Engineer: The target is 3-deoxy-D-manno-octulosonate 8-phosphate phosphatase from Flavobacteriales.

Target sequence: MNYKEKLNTIKTFVFDIDGVFTNGLITVDSVGNESRSFSTKDGIAVKYAIEIGYNIAIISGAKNEGIRLRLNRLGVKNIFLGSNNKLKDLENYLKSNNLSKDDTVYMGDDIPDISPMLVVGLSTCPFDAVPQVRDVSDYISPIKGGHGCVRDIIEQTLKVQENWKLKNSNQNI

Starting nanobody, numbered sequentially along the chain: QVQLQESGGGLVQPGGSLRLSCAASGTIVSTNKMGWYRQAPGKERELVASINPKGATGYAESVEGRFTISRDNVKNTLYLQMNSLKPEDTAMYYCRDMWGPSWGQGTQVTVSS

Predicted structure:
Amino acid sequence: MNYKEKLNTIKTFVFDIDGVFTNGLITVDSVGNESRSFSTKDGIAVKYAIEIGYNIAIISGAKNEGIRLRLNRLGVKNIFLGSNNKLKDLENYLKSNNLSKDDTVYMGDDIPDISPMLVVGLSTCPFDAVPQVRDVSDYISPIKGGHGCVRDIIEQTLKVQENWKLKNSNQNI
Amino acid sequence: QVQLQESGGGLVQPGGSLRLSCAASGTIVSTNKMGWYRQAPGKERELVASINPKGATGYAESVEGRFTISRDNVKNTLYLQMNSLKPEDTAMYYCRDMWGPSWGQGTQVTVSS
């Protein structure tokens, strides 16, 4: 597949949370509080991409405000929680920011992600995405959700564009 | 350099049908993500339908259920079947290699009200 040529023109990344930034497991306590674990490998890539001018947005059915707090710390401003129509939210985000579907990577892992994946320039998923999502993905990361698949696609894209310059810099997460 | 040539446009009454074709001079129809775009006067070019190398298809909300993208990998040809046409579908229609530099020259579709 010639997806690497497409990476040269990518300007925008849109990610789901559960099963992408996380491994898809949610810990629920006796009073219904939910907790999730995020990879710090993804965090440095997201923060760096935003700092150098890439667009990153989140579209998730999850409603937990801890998600917003983590992502805000990384510099993510466009966060759409509680989504019940991920395609509509994607289209609204891109239109409002004068961004193109053609120059957008979408990474999702489950059935609600399929409709936005079908209309972007590059559809991607983690290694352990559900079969229906894997079947439509332009690119399948060799890395599972919650273990660095977000960094995988960001790093590849920035490397192709010669913008991945994180060496011994003091980039804080 | 792969060339793309659209055909099959024309004038049609509302509710009618047209089938657009896009002939490629190379094998990109099977190896790349391909799309149909349209541009109405005074508007930006928009993606109407896409098909990836695995055969997965996507559609703009405004055309879903009415338009069908397909391809013939032996003939290196991309198709767009357009049914239940509306005046709002009036536009220049373009075939595109979404992963490379190639665009077609366009074919006009006019739906008279």
């Amino acid at each position: 597949m010639n997806y690497k040529e497409k990476l040269n023109t990518i300007k925008t990344f849109v990610f789901d949370i559960d099963g992408v930034f996380t491994n898809g497991l949610i810990t629920v306590d006796s009073v219904g509080n939910e907790s999730r674990s995020f990879s710090t490998k993804d965090g440095i890539a997201v923060k760096y991409a935003i700092e150098i001018g890439y667009n990153i947005a989140i579209i998730s059915g999850a409603k937990n405000e801890g998600i917003r707090l983590r992502l805000n710390r990384l510099g993510v401003k466009n966060i759409f929680l509680g989504s019940n129509n991920k395609l509509k939210d994607l289209e609204n985000y891109l239109k409002s920011n004068n961004l193109s579907k053609d120059d957008t990577v979408y990474m999702g892992d489950d059935i609600p992600d399929i409709s936005p994946m079908l209309v972007v320039g590059l559809s991607t998923c983690p290694f352990d995405a559900v079969p229906q999502v894997r079947d439509v993905s332009d690119y399948i990361s060799p890395i599972k959700g919650g273990h660095g698949c977000v960094r995988d696609i960001i790093e590849q894209t920035l490397k192709v564009q010669e913008n991945w310059k994180l060496k011994n810099s003091n980039q804080n997460i | 350099q792969v060339q793309l040539q659209e055909s099959g446009g024309g004038l049609v009454q509302p509710g009618g049908s047209l089938r657009l074709s896009c002939a490629a001079s190379g094998t990109i129809v099977s190896t790349n993500k391909m799309g149909w775009y349209r541009q109405a006067p005074g508007k930006e070019r928009e993606l109407v339908a896409s098909i990836n190398p695995k055969g997965a298809t996507g559609y703009a909300e405004s055309v879903e259920g009415r338009f069908t993208i397909s391809r013939d990998n032996v003939k290196n040809t991309l198709y767009l079947q357009m049914n239940s046409l509306k005046p709002e579908d009036t536009a220049m229609y373009y075939c595109r290699d979404m992963w490379g530099p190639s665009w077609g020259q366009g074919t006009q579709v006019t739906v008279s009200s």

Analyst: All structures and binding outcomes here are computed predictions, not assay measurements.

Engineer: The first trial makes N32A and K33V in the binder's CDR1. What happens?

Analyst: It ranks far lower than the start, which remains the running best. Binder N32 hydrogen-bonds to target N2, while K33 bonds to the target's V120 backbone and salt-bridges D138. Alanine and valine side chains can do neither, and the variant has no reliable docking.

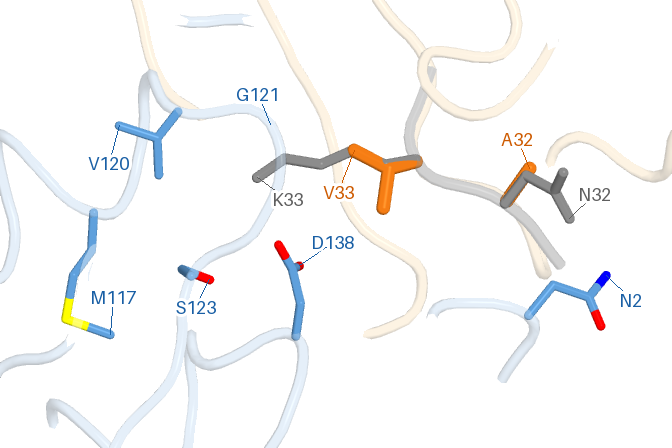
N32A and K33V overlaid on the earlier pose near target N2, V120 and D138, with old side chains gray, new ones orange and target residues blue. Each close-up shows one of several predicted models, with close polar atoms joined by dashes; only those that persist from model to model count as bonds in the text.

Engineer: What about N32L with G58L in CDR2?

Analyst: That is a far poorer predicted binder. L32 loses the bond to target N2. L58 rests against target L118 and V136, but binder Y37 loses target D102, and binder S50 loses its bond to the target's L118 backbone. The new hydrophobic contact may cost more than it provides.

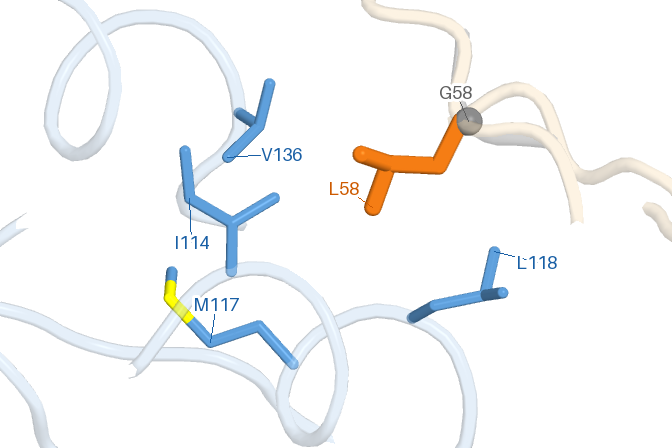
G58L beside target L118 and V136, with the old binder overlaid on the new pose.

Engineer: And N32K with P101S in CDR3?

Analyst: This ranks higher and becomes the running best. The mutated residues explain little: K32 only grazes target M1, and S101 makes no lasting contact. Elsewhere, binder K54 gains a salt bridge to target D135, and the backbones of binder L47 and E61 bond to target K101 and E91, while binder N52 loses its hydrogen bonds. The binder may have settled differently.

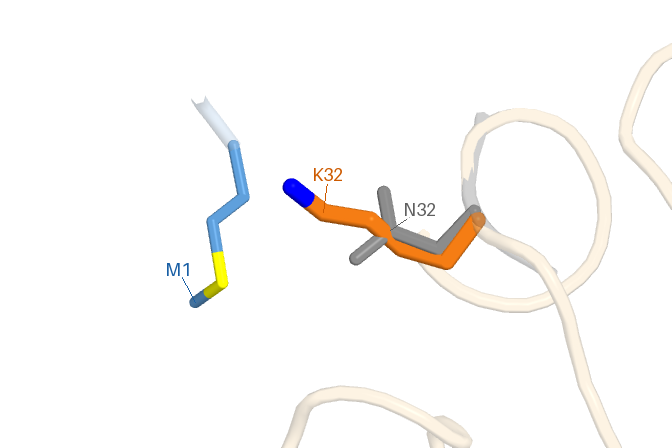
N32K near target M1, with the old binder overlaid on the new pose.

Engineer: What does A56L in CDR2 do on top of that?

Analyst: It gives a better predicted binder and is carried forward. Alanine only brushes target L118 and V136, whereas leucine lies against D135 and V136. Binder W99 also gains contact with target N2. The longer side chain probably covers helical surface that alanine can hardly reach.

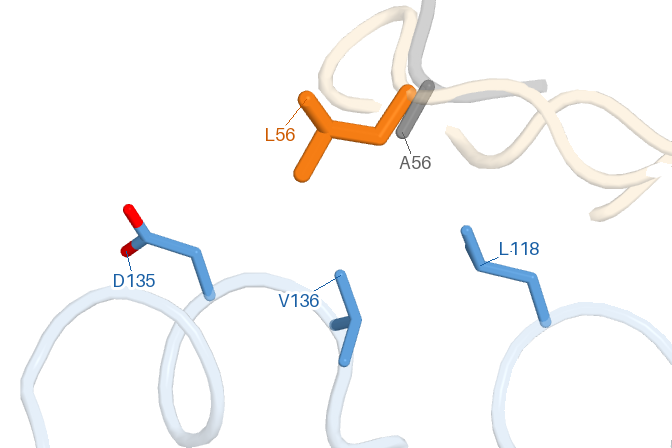
A56L beside target L118, D135 and V136.

Engineer: Next is G58K alone.

Analyst: It ranks far below the running best. Glycine sits at the edge of target L118 and V119, and with lysine there is no dependable pose. A long, charged side chain may fit poorly against those hydrophobic residues.

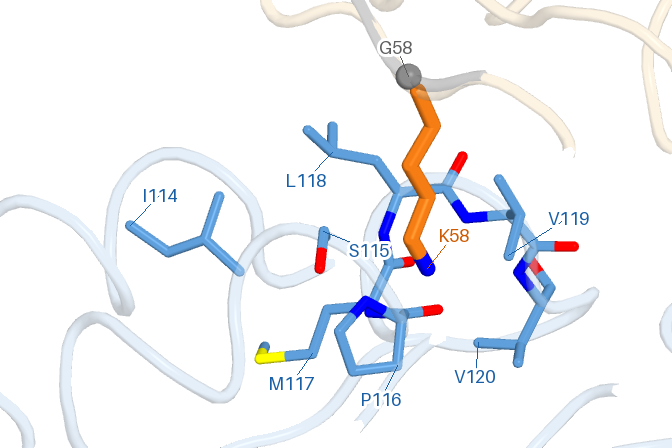
G58K overlaid on the earlier pose near target L118 and V119.

Engineer: How about S50N in CDR2 with R96Y in CDR3?

Analyst: The pair ranks far lower. N50 keeps serine's bond to the target's L118 backbone, but Y96 merely leans on target D102, where arginine forms a salt bridge. Binder K33 loses its bond to the target's G121 backbone, and binder K54 its bridge to D135. New contacts with target E5 and K6 apparently fail to compensate.

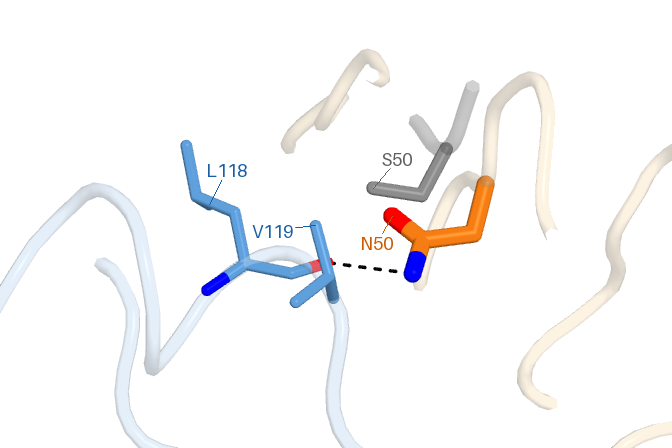
S50N beside target L118 and V119.

Engineer: And N52S with L56S, both in CDR2?

Analyst: They make a far poorer predicted binder. Position 52 gives up only faint contacts, but S56 no longer sits snugly against target D135 and V136. Bonds from binder K33 to target G121 and binder E61 to target N85 also go. This fits a preference for bulk at 56, though N52S may contribute.

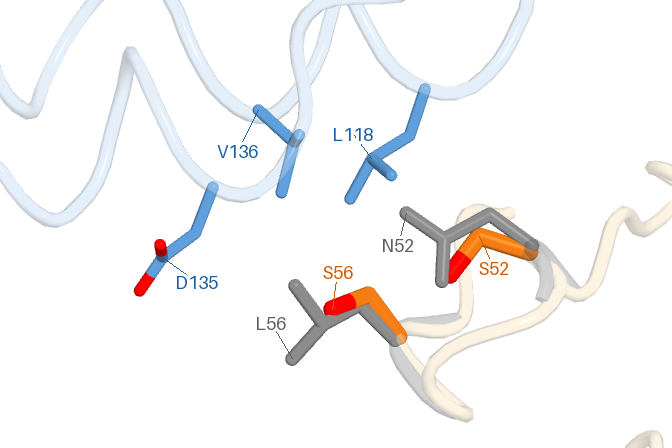
N52S and L56S near target L118, D135 and V136.

Engineer: What comes of L56F with M98R in CDR3?

Analyst: A better predicted binder, and the new running best. F56 covers target D135 and V136 as leucine does. Where methionine only skims the target, R98 salt-bridges D102 and hydrogen-bonds to the V119 and V120 backbone, though binder S50 and L47 lose hydrogen bonds. Arginine's charged, branched tip suits a carboxylate beside backbone carbonyls, but this trial cannot separate the mutations.

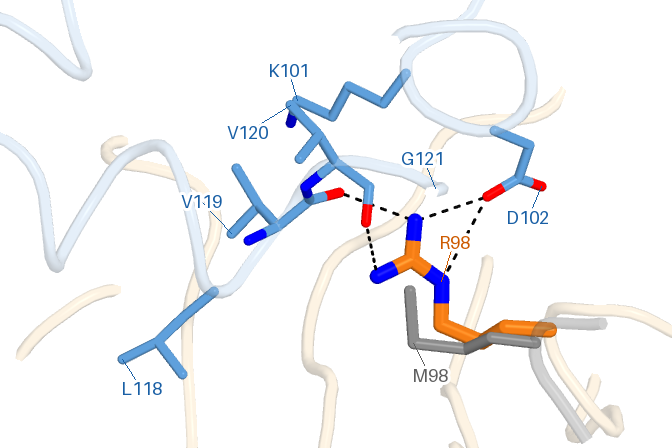
M98R beside target D102, V119 and V120.

Engineer: Now G58F by itself.

Analyst: It ranks lower. The ring reaches target L87, L118 and V119, far beyond glycine's light touch. However, the binder's framework loses L47's contacts with target K101 and V119, and E61's bond to N85. The ring may prop that face away from the target.

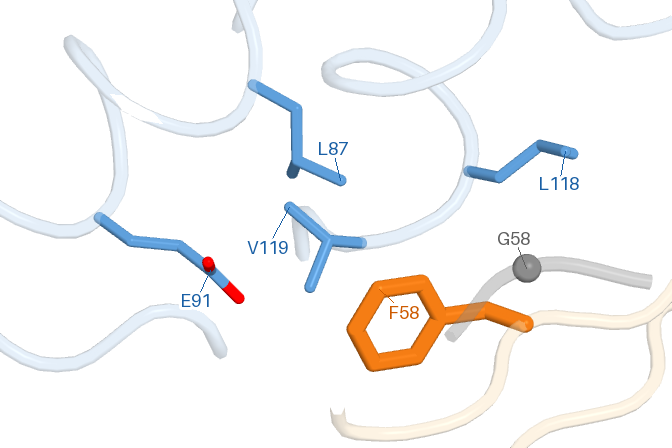
G58F beside target L87, L118 and V119.

Engineer: And G58Y with its neighbor T57F?

Analyst: This is a poorer predicted binder than the running best. F57, like threonine, hardly meets target L118. Y58 lies against target L118 and V119 and hydrogen-bonds to E91 and K101, yet the same framework contacts disappear as with G58F.

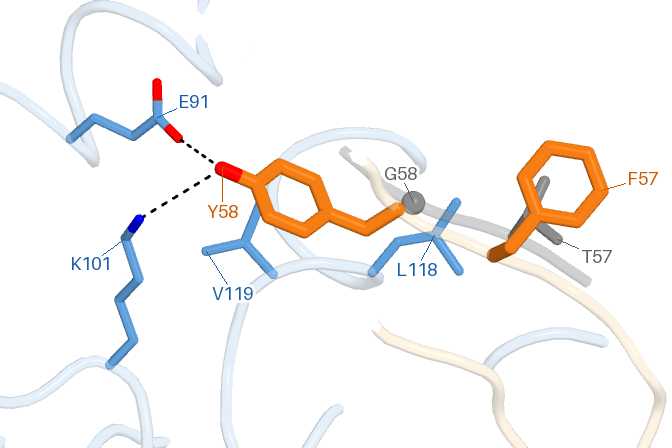
T57F and G58Y near target E91, K101, L118 and V119.

Engineer: What about G58P with R98T?

Analyst: The design ranks far lower and has no trustworthy placement. Threonine lacks the charge and reach that arginine brings to target D102, and proline could distort the binder's backbone at 58. Either might be responsible.

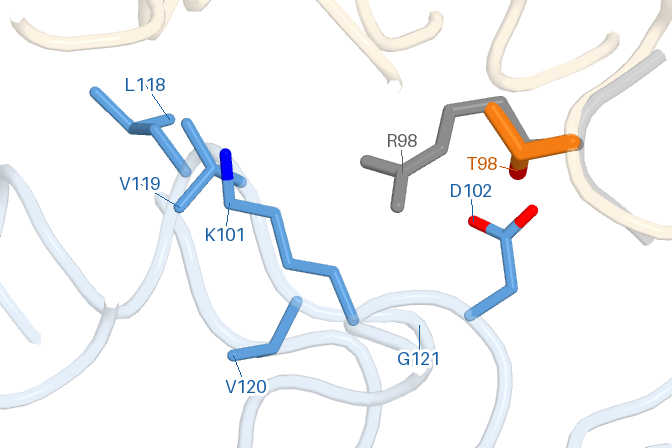
R98T overlaid on the earlier pose near target D102, V119 and V120.

Engineer: Then F56K with R96K.

Analyst: It ranks about level, so the running best stays. K56 keeps contact with target V136 and adds a salt bridge to D135, while K96 drops arginine's bridge to D102. These may offset each other, or the bridge from 96 may be dispensable with binder R98 present.

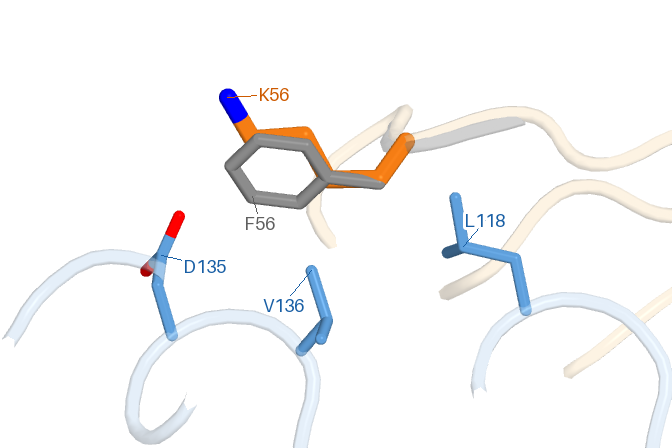
F56K beside target L118, D135 and V136.

Engineer: How do S50E and W99L, in CDR2 and CDR3, fare?

Analyst: They rank far lower, with no convincing pose. Binder W99 nestles among target M1, N2, Y3, K6, L122 and D138 and bonds to the G121 backbone. Leucine lacks its broad ring and side-chain donor. Glutamate also brings charge near hydrophobic target L118, which serine only grazes, so the cause is uncertain.

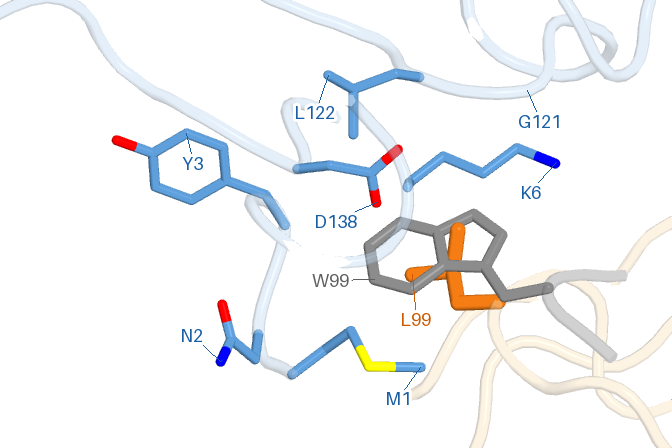
W99L among target M1, N2, Y3, K6, G121, L122 and D138.

Engineer: And K33R with R98E?

Analyst: The result is a far poorer predicted binder that docks unreliably. Glutamate replaces the bridge to target D102 with likely repulsion. R33 keeps its charge but may not reproduce lysine's fit to target G121 and D138.

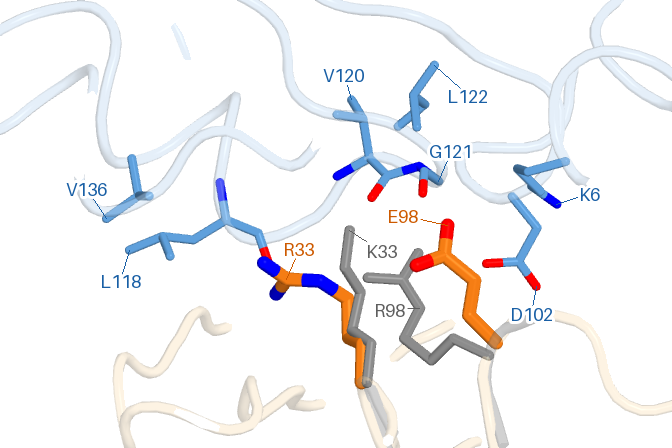
K33R and R98E overlaid on the earlier pose near target D102, V120 and G121.

Engineer: What about S50A with F56Y?

Analyst: The ranking is essentially unchanged, and the running best stays. A50 brushes target L118 as serine does. Y56 keeps the ring against target D135 and V136 and adds a hydrogen bond to D135, with no evident net benefit.

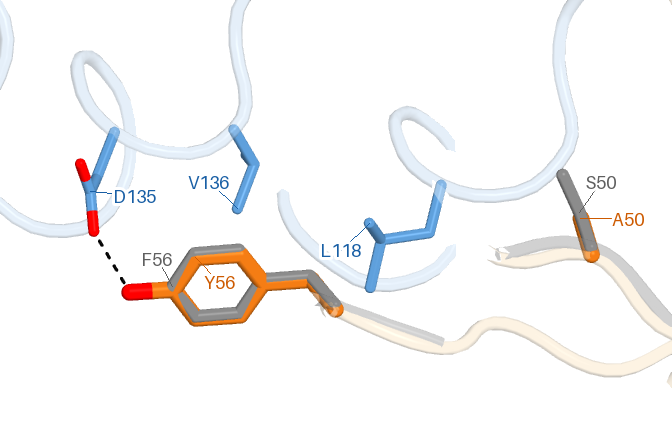
S50A and F56Y near target L118, D135 and V136.

Engineer: Next, K32N and R98M restore the starting residues at those positions.

Analyst: That ranks far lower. N32 makes no stable contact. M98 bonds through its backbone to target K6, but arginine's links to D102, V119 and V120 are gone. Binder K33 also loses target G121, and W99 loses M1 and L122. Since K32 scarcely touches the target, losing R98 seems the likelier cause.

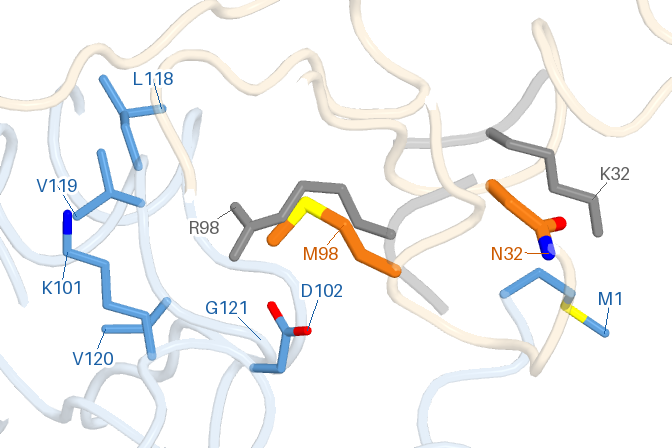
K32N and R98M near target M1, D102, V119 and V120.

Engineer: What does G58N alone do?

Analyst: It yields a far poorer predicted binder. Asparagine presses on target L118 and V119, and the binder's L47 and E61 contacts vanish as with the aromatics. Every replacement tried here ranks lower, suggesting that this close approach suits having no side chain.

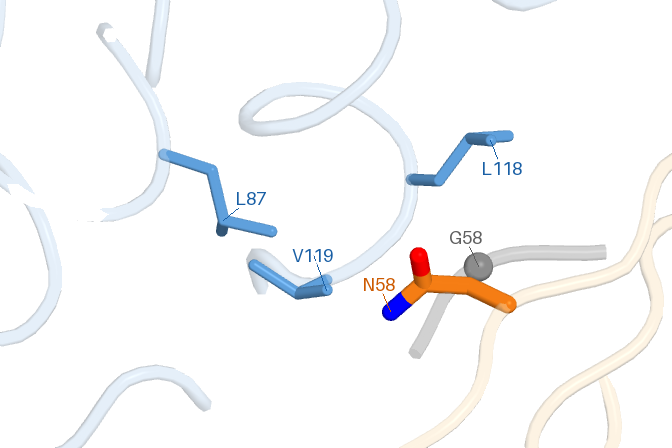
G58N beside target L87, L118 and V119.

Engineer: And F56Y with R98D?

Analyst: It ranks far below the running best. Y56 again bonds to target D135, but D98 loses arginine's bonds and sits near the like-charged target D138. Binder K33, Y37 and L47 also lose contacts. F56Y is tolerated alongside S50A, so aspartate is the probable cause.

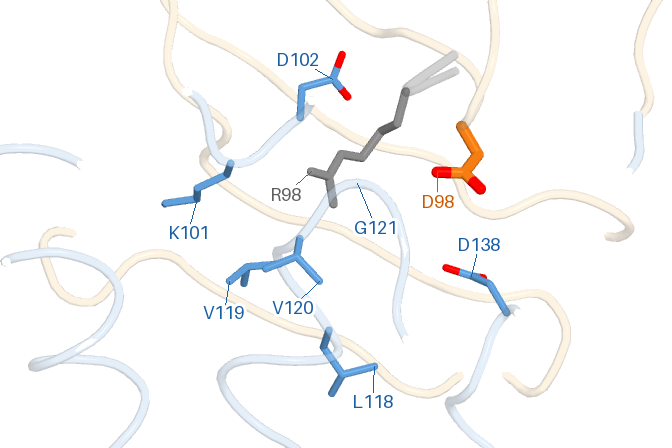
R98D near target D102, V119, V120 and D138.

Engineer: Which design is best overall?

Analyst: The one from the L56F and M98R trial, which carries N32K, A56F, M98R and P101S relative to the start. It is a far better predicted binder than the start, with a confidently modelled interface.

Final sequence: QVQLQESGGGLVQPGGSLRLSCAASGTIVSTKKMGWYRQAPGKERELVASINPKGFTGYAESVEGRFTISRDNVKNTLYLQMNSLKPEDTAMYYCRDRWGSSWGQGTQVTVSS

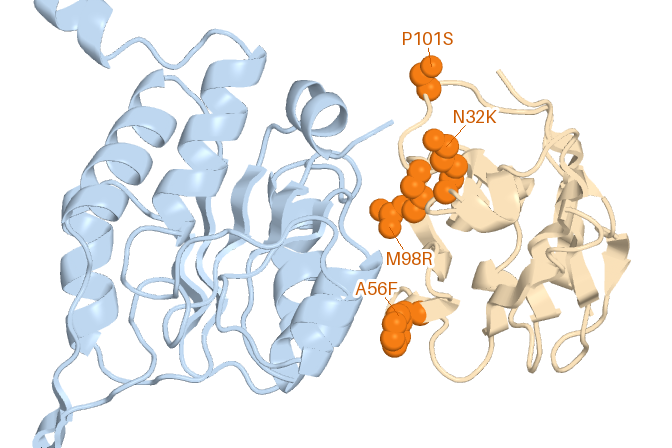
The whole final complex, with the target pale blue, the binder pale orange and side chains that differ from the start as orange spheres.

Engineer: What does this target want from a binder?

Analyst: The predictions favor positive side chains facing its loop aspartates: binder K33 at target D138, and R98 at target D102 and the V119 and V120 backbone, with R96 in support. They favor keeping binder W99 against the target's N-terminus and L122, although 33 and 99 are only ever changed alongside other positions. Binder position 56 prefers a large side chain over target D135 and V136, whether leucine, an aromatic or apparently lysine.

Glycine is favored at binder 58, probably letting framework Y37, L47 and E61 stay against the target. The predictions disfavor side chains at 58, small ones at 56, and acidic or neutral replacements at 98. A new local contact appears to be a poor trade when it displaces the surrounding interface.